Researcher: The target is a LysR family transcriptional regulator from Pseudomonadota, possibly just one domain of it, and the binder is an 80-residue minibinder.

Target: MNLDPRQTEAFRFVIKTGSFEQAAAQLHLTPPAISQRVRALESALGSALVVRSRPCRATATGQHLLHTSSVRGCSNPT

Starting binder: SSVRDELLAILRKGDEKKAKALMRKLARELKRFGLTVKEVGLIGYAIYRPVAAEAKKDGSISPDHVESAMMAFYDVAEAN

A model of the two together, with the target as the first chain:
Amino acid sequence: MNLDPRQTEAFRFVIKTGSFEQAAAQLHLTPPAISQRVRALESALGSALVVRSRPCRATATGQHLLHTSSVRGCSNPT
Amino acid sequence: SSVRDELLAILRKGDEKKAKALMRKLARELKRFGLTVKEVGLIGYAIYRPVAAEAKKDGSISPDHVESAMMAFYDVAEAN
């Protein structure tokens, strides 16, 4: 299995900040670049990790596992 | 192929040991990349949901093997 650490880093910052724009700012990338990396990670796993509706958030089951820790207000710049 | 697709293929063959090995390898790689237990858990659950749903529809997949593979994943994710 061959995961890309740049993709996992993008996911971590989106979850941490709750925002593709804030993740992009912190990583010194554009919002489309962050979105592309997260999509590539989801494709490699075969599963969605982030809800891309407005507001953006982790899936409902992800919220349960994390004892209600969730991404709030995450927005997809695309 | 994705991790989900690989896991499903292994589970359809009834190979519990290989399913566990795949999931342990995933957890180890995520930890090497510096993901926290919480972040690794998010990824594990994202794979678990569709695989568990498929096991309900596919009689060739043992639910016990799905649970065993996920326990192997979480054991590695939580290890120091």
């Amino acid at each position: 299995m061959n995961l890309d650490p740049r993709q996992t880093e993008a996911f971590r910052f989106v979850i941490k900040t709750g925002s593709f724009e804030q993740a992009a700012a912190q990583l010194h990338l554009t919002p489309p670049a962050i979105s592309q990396r997260v999509r590539a990670l989801e494709s490699a796993l075969g599963s969605a990790l982030v809800v891309r509706s407005r507001p953006c958030r982790a899936t409902a089951t992800g919220q349960h596992l994390l004892h209600t820790s969730s991404v709030r207000g995450c927005s997809n710049p695309t | 192929s994705s991790v989900r697709d690989e896991l499903l293929a292994i589970l359809r063959k009834g190979d519990e040991k290989k399913a566990k090995a795949l999931m342990r390898k995933l957890a180890r790689e995520l930890k090497r990349f510096g993901l926290t237990v919480k972040e690794v858990g998010l990824i594990g659950y994202a794979i678990y949901r569709p695989v568990a749903a498929e096991a309900k529809k596919d009689g060739s997949i043992s639910p016990d093997h799905v649970e065993s593979a996920m326990m192997a994943f979480y054991d590695v994710a939580e290890a120091n």

Where does the binder sit?

Modeller: It covers the target's N-terminus around M1 and L3, a helical face bearing T8, F11, R12 and I15, and the stretch from A44 to L49. All structures and binding changes here come from computational prediction, not measurement.

Researcher: Call the best design so far the template. What does the binder swap I47L do?

Modeller: It is predicted to weaken binding. Both side chains, in helix 3, only graze target L45 and S47, so the contacts don't explain why.

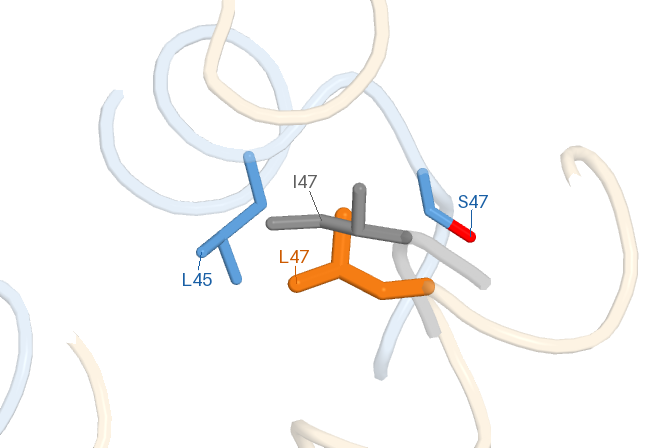
I47L near target L45 and S47, with the old side chain gray, the new one orange and target residues blue. Dashes in these pictures mark polar contacts in a single prediction; some don't hold up in repeat predictions, and the text doesn't count them.

Researcher: And K25E, in helix 2?

Modeller: The modelled interaction gets stronger, and this design becomes the template. Glutamate keeps lysine's contact with target M1 and adds a hydrogen bond to its backbone. Binder E29 also gains contact and a backbone hydrogen bond with target L3. Carboxylates probably suit the exposed backbone NH groups here.

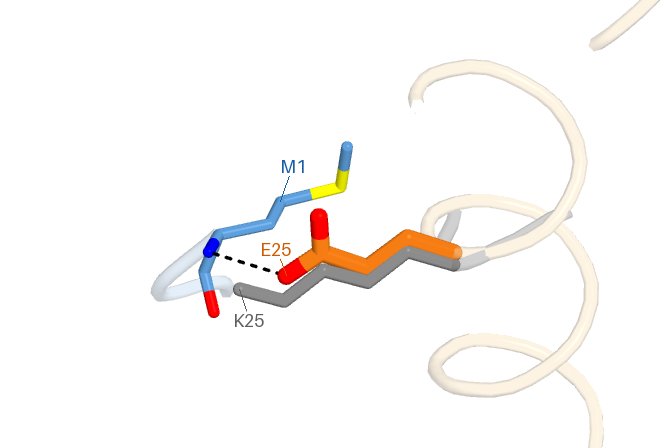
K25E beside target M1.

Researcher: What about R4M, in helix 1?

Modeller: That is computed to be unfavorable. The backbone pairing with target L45 and the contact with G46 survive, but arginine's hydrogen bond to the G46 backbone goes. Methionine's side chain has no donor to replace it.

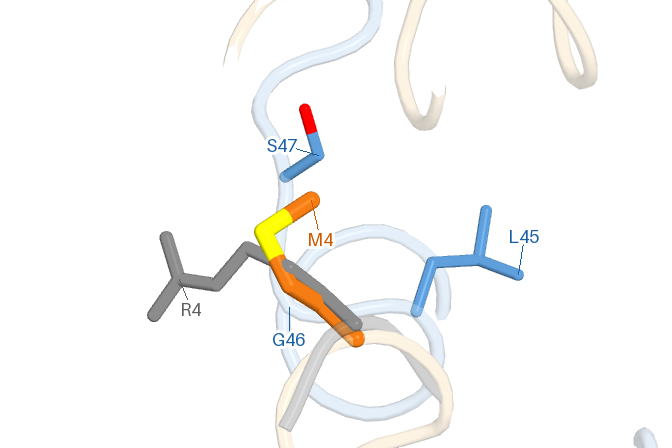
R4M near target L45, G46 and S47, with the old binder overlaid on the new pose.

Researcher: How does E25G fare?

Modeller: It is predicted to diminish binding sharply. The variant cannot be placed reliably, so its contacts are unknown. Glycine removes the side chain that bonds to target M1, and may also loosen helix 2.

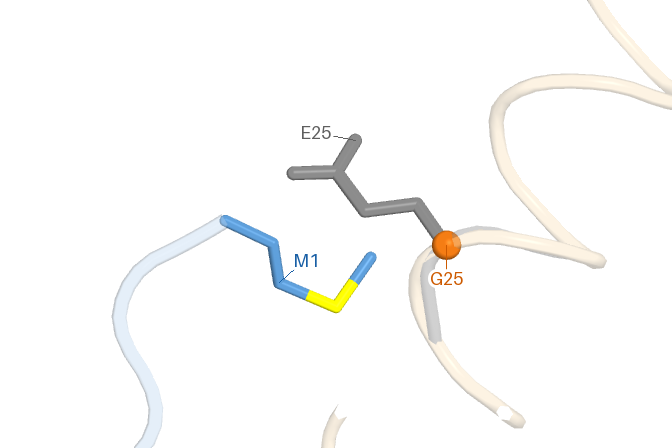
E25G near target M1, with the variant overlaid on the earlier pose.

Researcher: What happens with P50D, in helix 3?

Modeller: It is predicted to stabilize the complex, so it joins E25 in the template. Proline only brushes target S47, whereas aspartate hydrogen-bonds to it. Binder A46 loses its backbone bond to S47, while binder R49 gains a bond to the backbone of target A48. Polar groups seem to suit this loop, and removing proline may also help the helix.

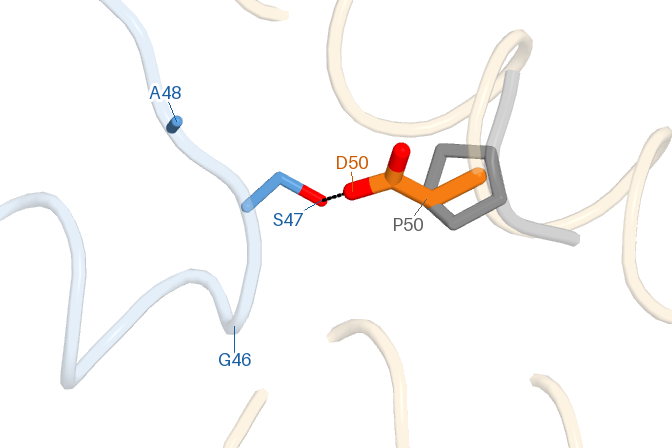
P50D beside target G46, S47 and A48.

Researcher: And E29Y, in helix 2?

Modeller: The modelled interaction gets much weaker. Glutamate lies against target M1 and L3 and bonds to the L3 backbone. With tyrosine the binding arrangement is uncertain, but a bulky, neutral ring is plausibly a poor substitute for that carboxylate.

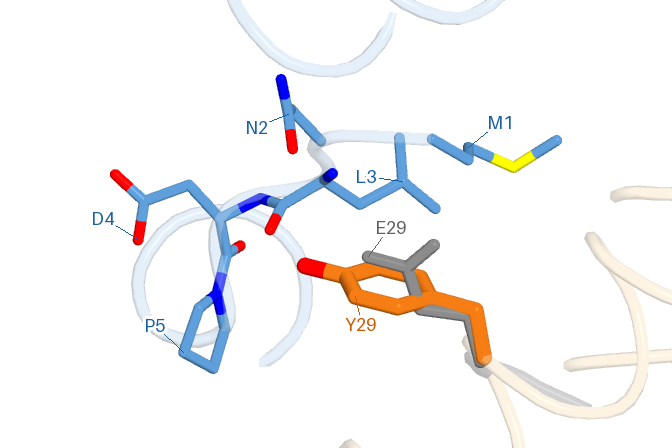
E29Y near target M1, N2, L3, D4 and P5, with the variant overlaid on the earlier pose.

Researcher: What does E39D do in helix 3?

Modeller: It is computed to be strongly unfavorable. Glutamate forms a salt bridge with target R12, while aspartate hardly reaches F11, R12 or I15. Binder G34 also loses its backbone bond to R12. The charge is unchanged, so the shorter reach is the likely problem.

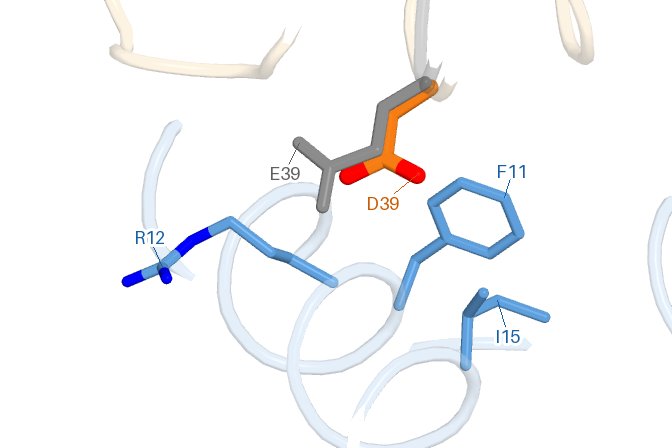
E39D near target F11, R12 and I15, with the old binder overlaid on the new pose.

Researcher: How about R49M?

Modeller: This swap is predicted to weaken binding greatly. Arginine's hydrogen bond to the backbone of target A48 disappears, and methionine just skims target T61. The position appears to need a donor.

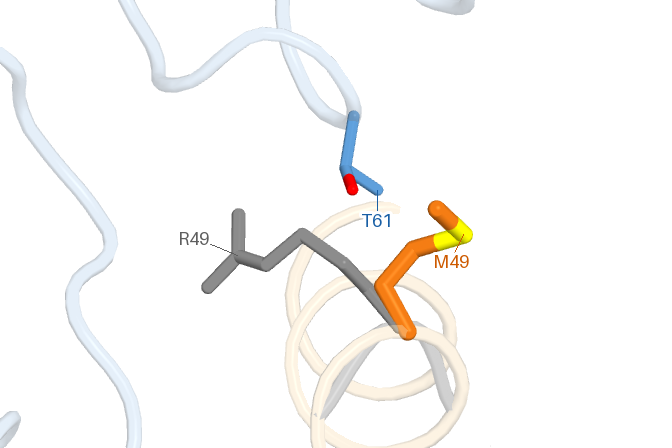
R49M near target T61, with the old binder overlaid on the new pose.

Researcher: And L26E, in helix 2?

Modeller: It is predicted to destabilize the complex severely, and no trustworthy placement emerges. Leucine rests against target M1, so the swap probably forces a charge into a hydrophobic contact.

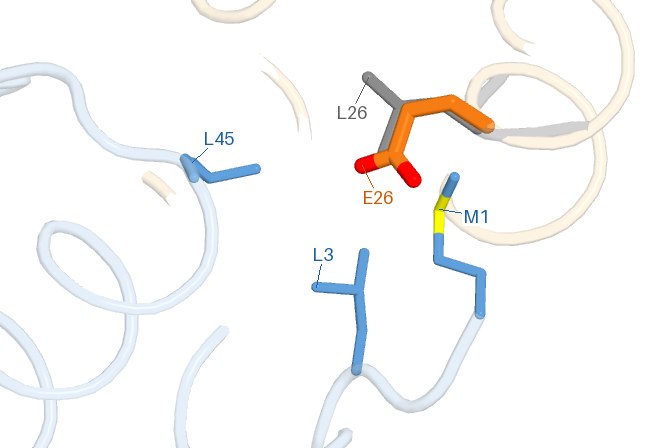
L26E near target M1, L3 and L45, with the variant overlaid on the earlier pose.

Researcher: What does R49E give?

Modeller: The modelled interaction gets weaker. The binder moves, and glutamate finds no consistent partner on the target. Like methionine, it cannot donate arginine's hydrogen bond to the backbone of target A48.

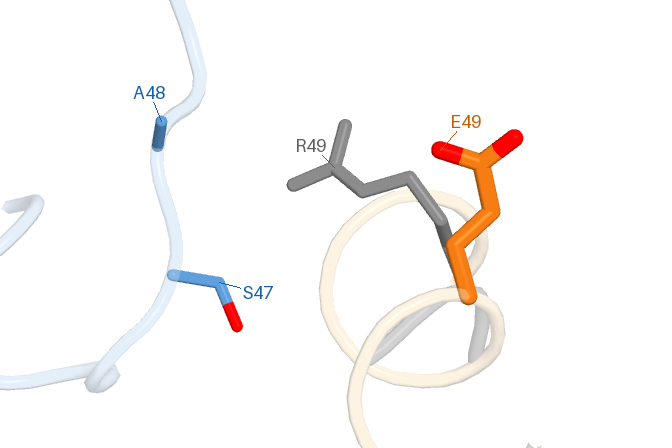
R49E near target S47 and A48.

Researcher: What about D50E?

Modeller: Binding is predicted to diminish greatly. Aspartate hydrogen-bonds to target S47, but the glutamate variant has no dependable position on the target. Its extra methylene may spoil the geometry of that bond.

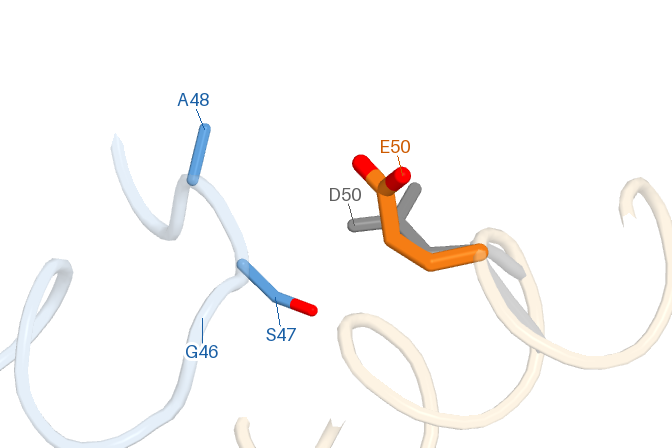
D50E near target G46, S47 and A48, with the variant overlaid on the earlier pose.

Researcher: And G34A, in the loop after helix 2?

Modeller: That is computed to be highly unfavorable. Glycine's backbone hydrogen-bonds to target R12, whereas alanine makes only marginal contact. The turn may need a backbone shape that glycine adopts more easily.

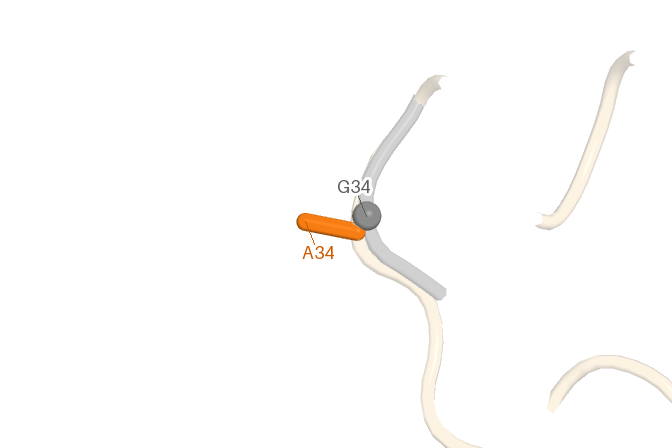
G34A, with the old binder overlaid on the new pose and no target residue close enough to draw.

Researcher: How does F33H do, in helix 2?

Modeller: It is predicted to boost binding, and the template takes it on. Histidine keeps phenylalanine's contacts with target L3 and P5, and also touches and hydrogen-bonds to T8. Binder L35 trades target T8 for F11, and binder G34 loses its bond to R12, so that bond seems dispensable here. A polar ring probably suits the threonine hydroxyl.

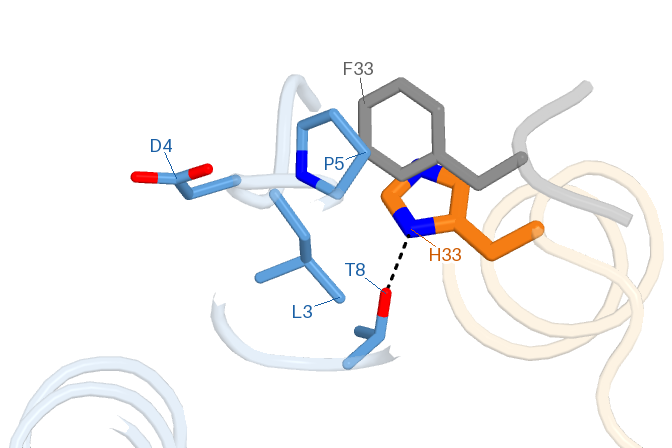
F33H beside target L3, D4, P5 and T8.

Researcher: And L22M, in the same helix?

Modeller: The modelled interaction gets far weaker. Both residues touch target M1, but the binder repositions and its E25 no longer lies against M1. Leucine's branched shape may seat that residue better than flexible methionine does.

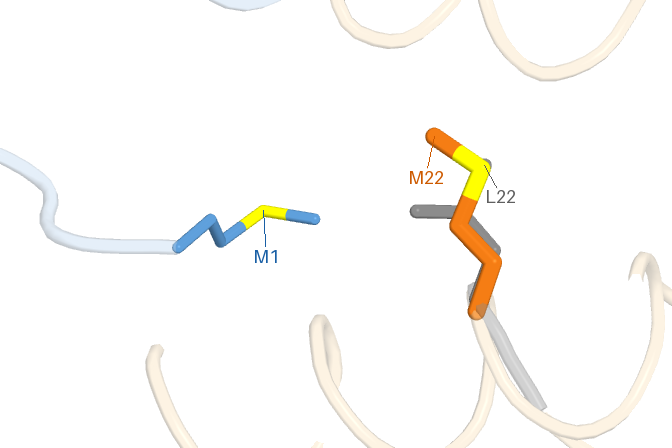
L22M near target M1, with the old binder overlaid on the new pose.

Researcher: What does R49E do now that the template carries H33?

Modeller: Here it is predicted to weaken binding drastically. The binder settles differently, with glutamate touching and hydrogen-bonding to target T61, and binder L35 regaining target T8. Those contacts apparently don't make up for arginine's bond to the backbone of target A48.

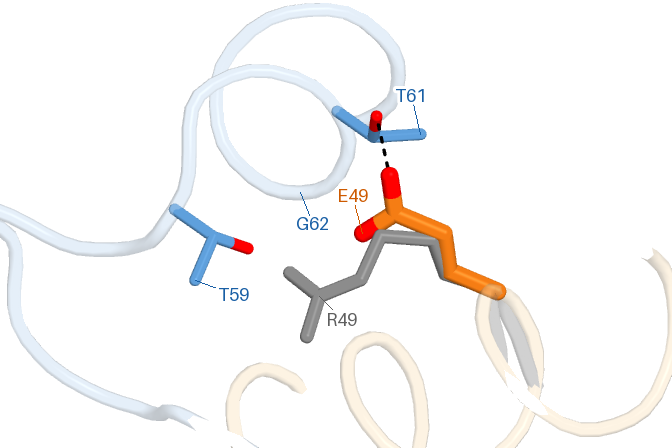
R49E near target T59, T61 and G62, with the old binder overlaid on the new pose.

Researcher: And L42V, in helix 3?

Modeller: It is computed to be very unfavorable. Leucine spans target F11 and I15, while valine reaches only F11. The shorter side chain probably leaves this hydrophobic patch underfilled.

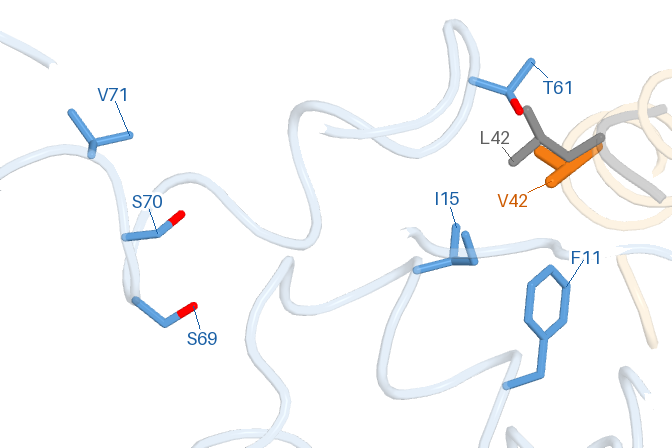
L42V with target F11, I15, T61, S69, S70 and V71.

Researcher: Which design is best overall?

Modeller: The one combining K25E, P50D and F33H. Its predicted binding is far stronger than the starting binder's, and its interface is modelled with confidence.

Final binder: SSVRDELLAILRKGDEKKAKALMRELARELKRHGLTVKEVGLIGYAIYRDVAAEAKKDGSISPDHVESAMMAFYDVAEAN

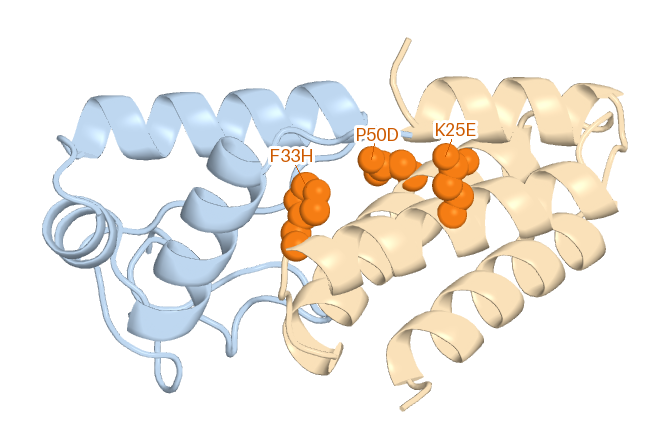
The final complex, with the target pale blue, the binder pale orange and side chains that differ from the start as orange spheres.

Researcher: So what does this target want from a binder?

Modeller: The predictions favor fitted hydrophobic contacts edged with polar groups. Binder L22 and L26 cradle target M1, and binder L42 covers target F11 and I15. Binder V3, L30, L35 and I43 add nonpolar contact, though no swap probes them.

At the target's N-terminus, they favor glutamates at binder positions 25 and 29 for the backbone, and histidine at 33 for target T8. Binder E39 reaches target R12, although the final design shows contact there without the salt bridge. Along the target's G46 to A48 loop, they favor binder R4 and R49 as backbone donors and the short D50 for target S47. Binder G34 and I47 are best retained.

The changes to avoid are charge at binder position 26, methionine at 22, glycine at 25, a bulky ring at 29, and loss of either arginine donor. Even conservative swaps need care, since shortening 39 or 42, or lengthening 50, is predicted to weaken binding sharply.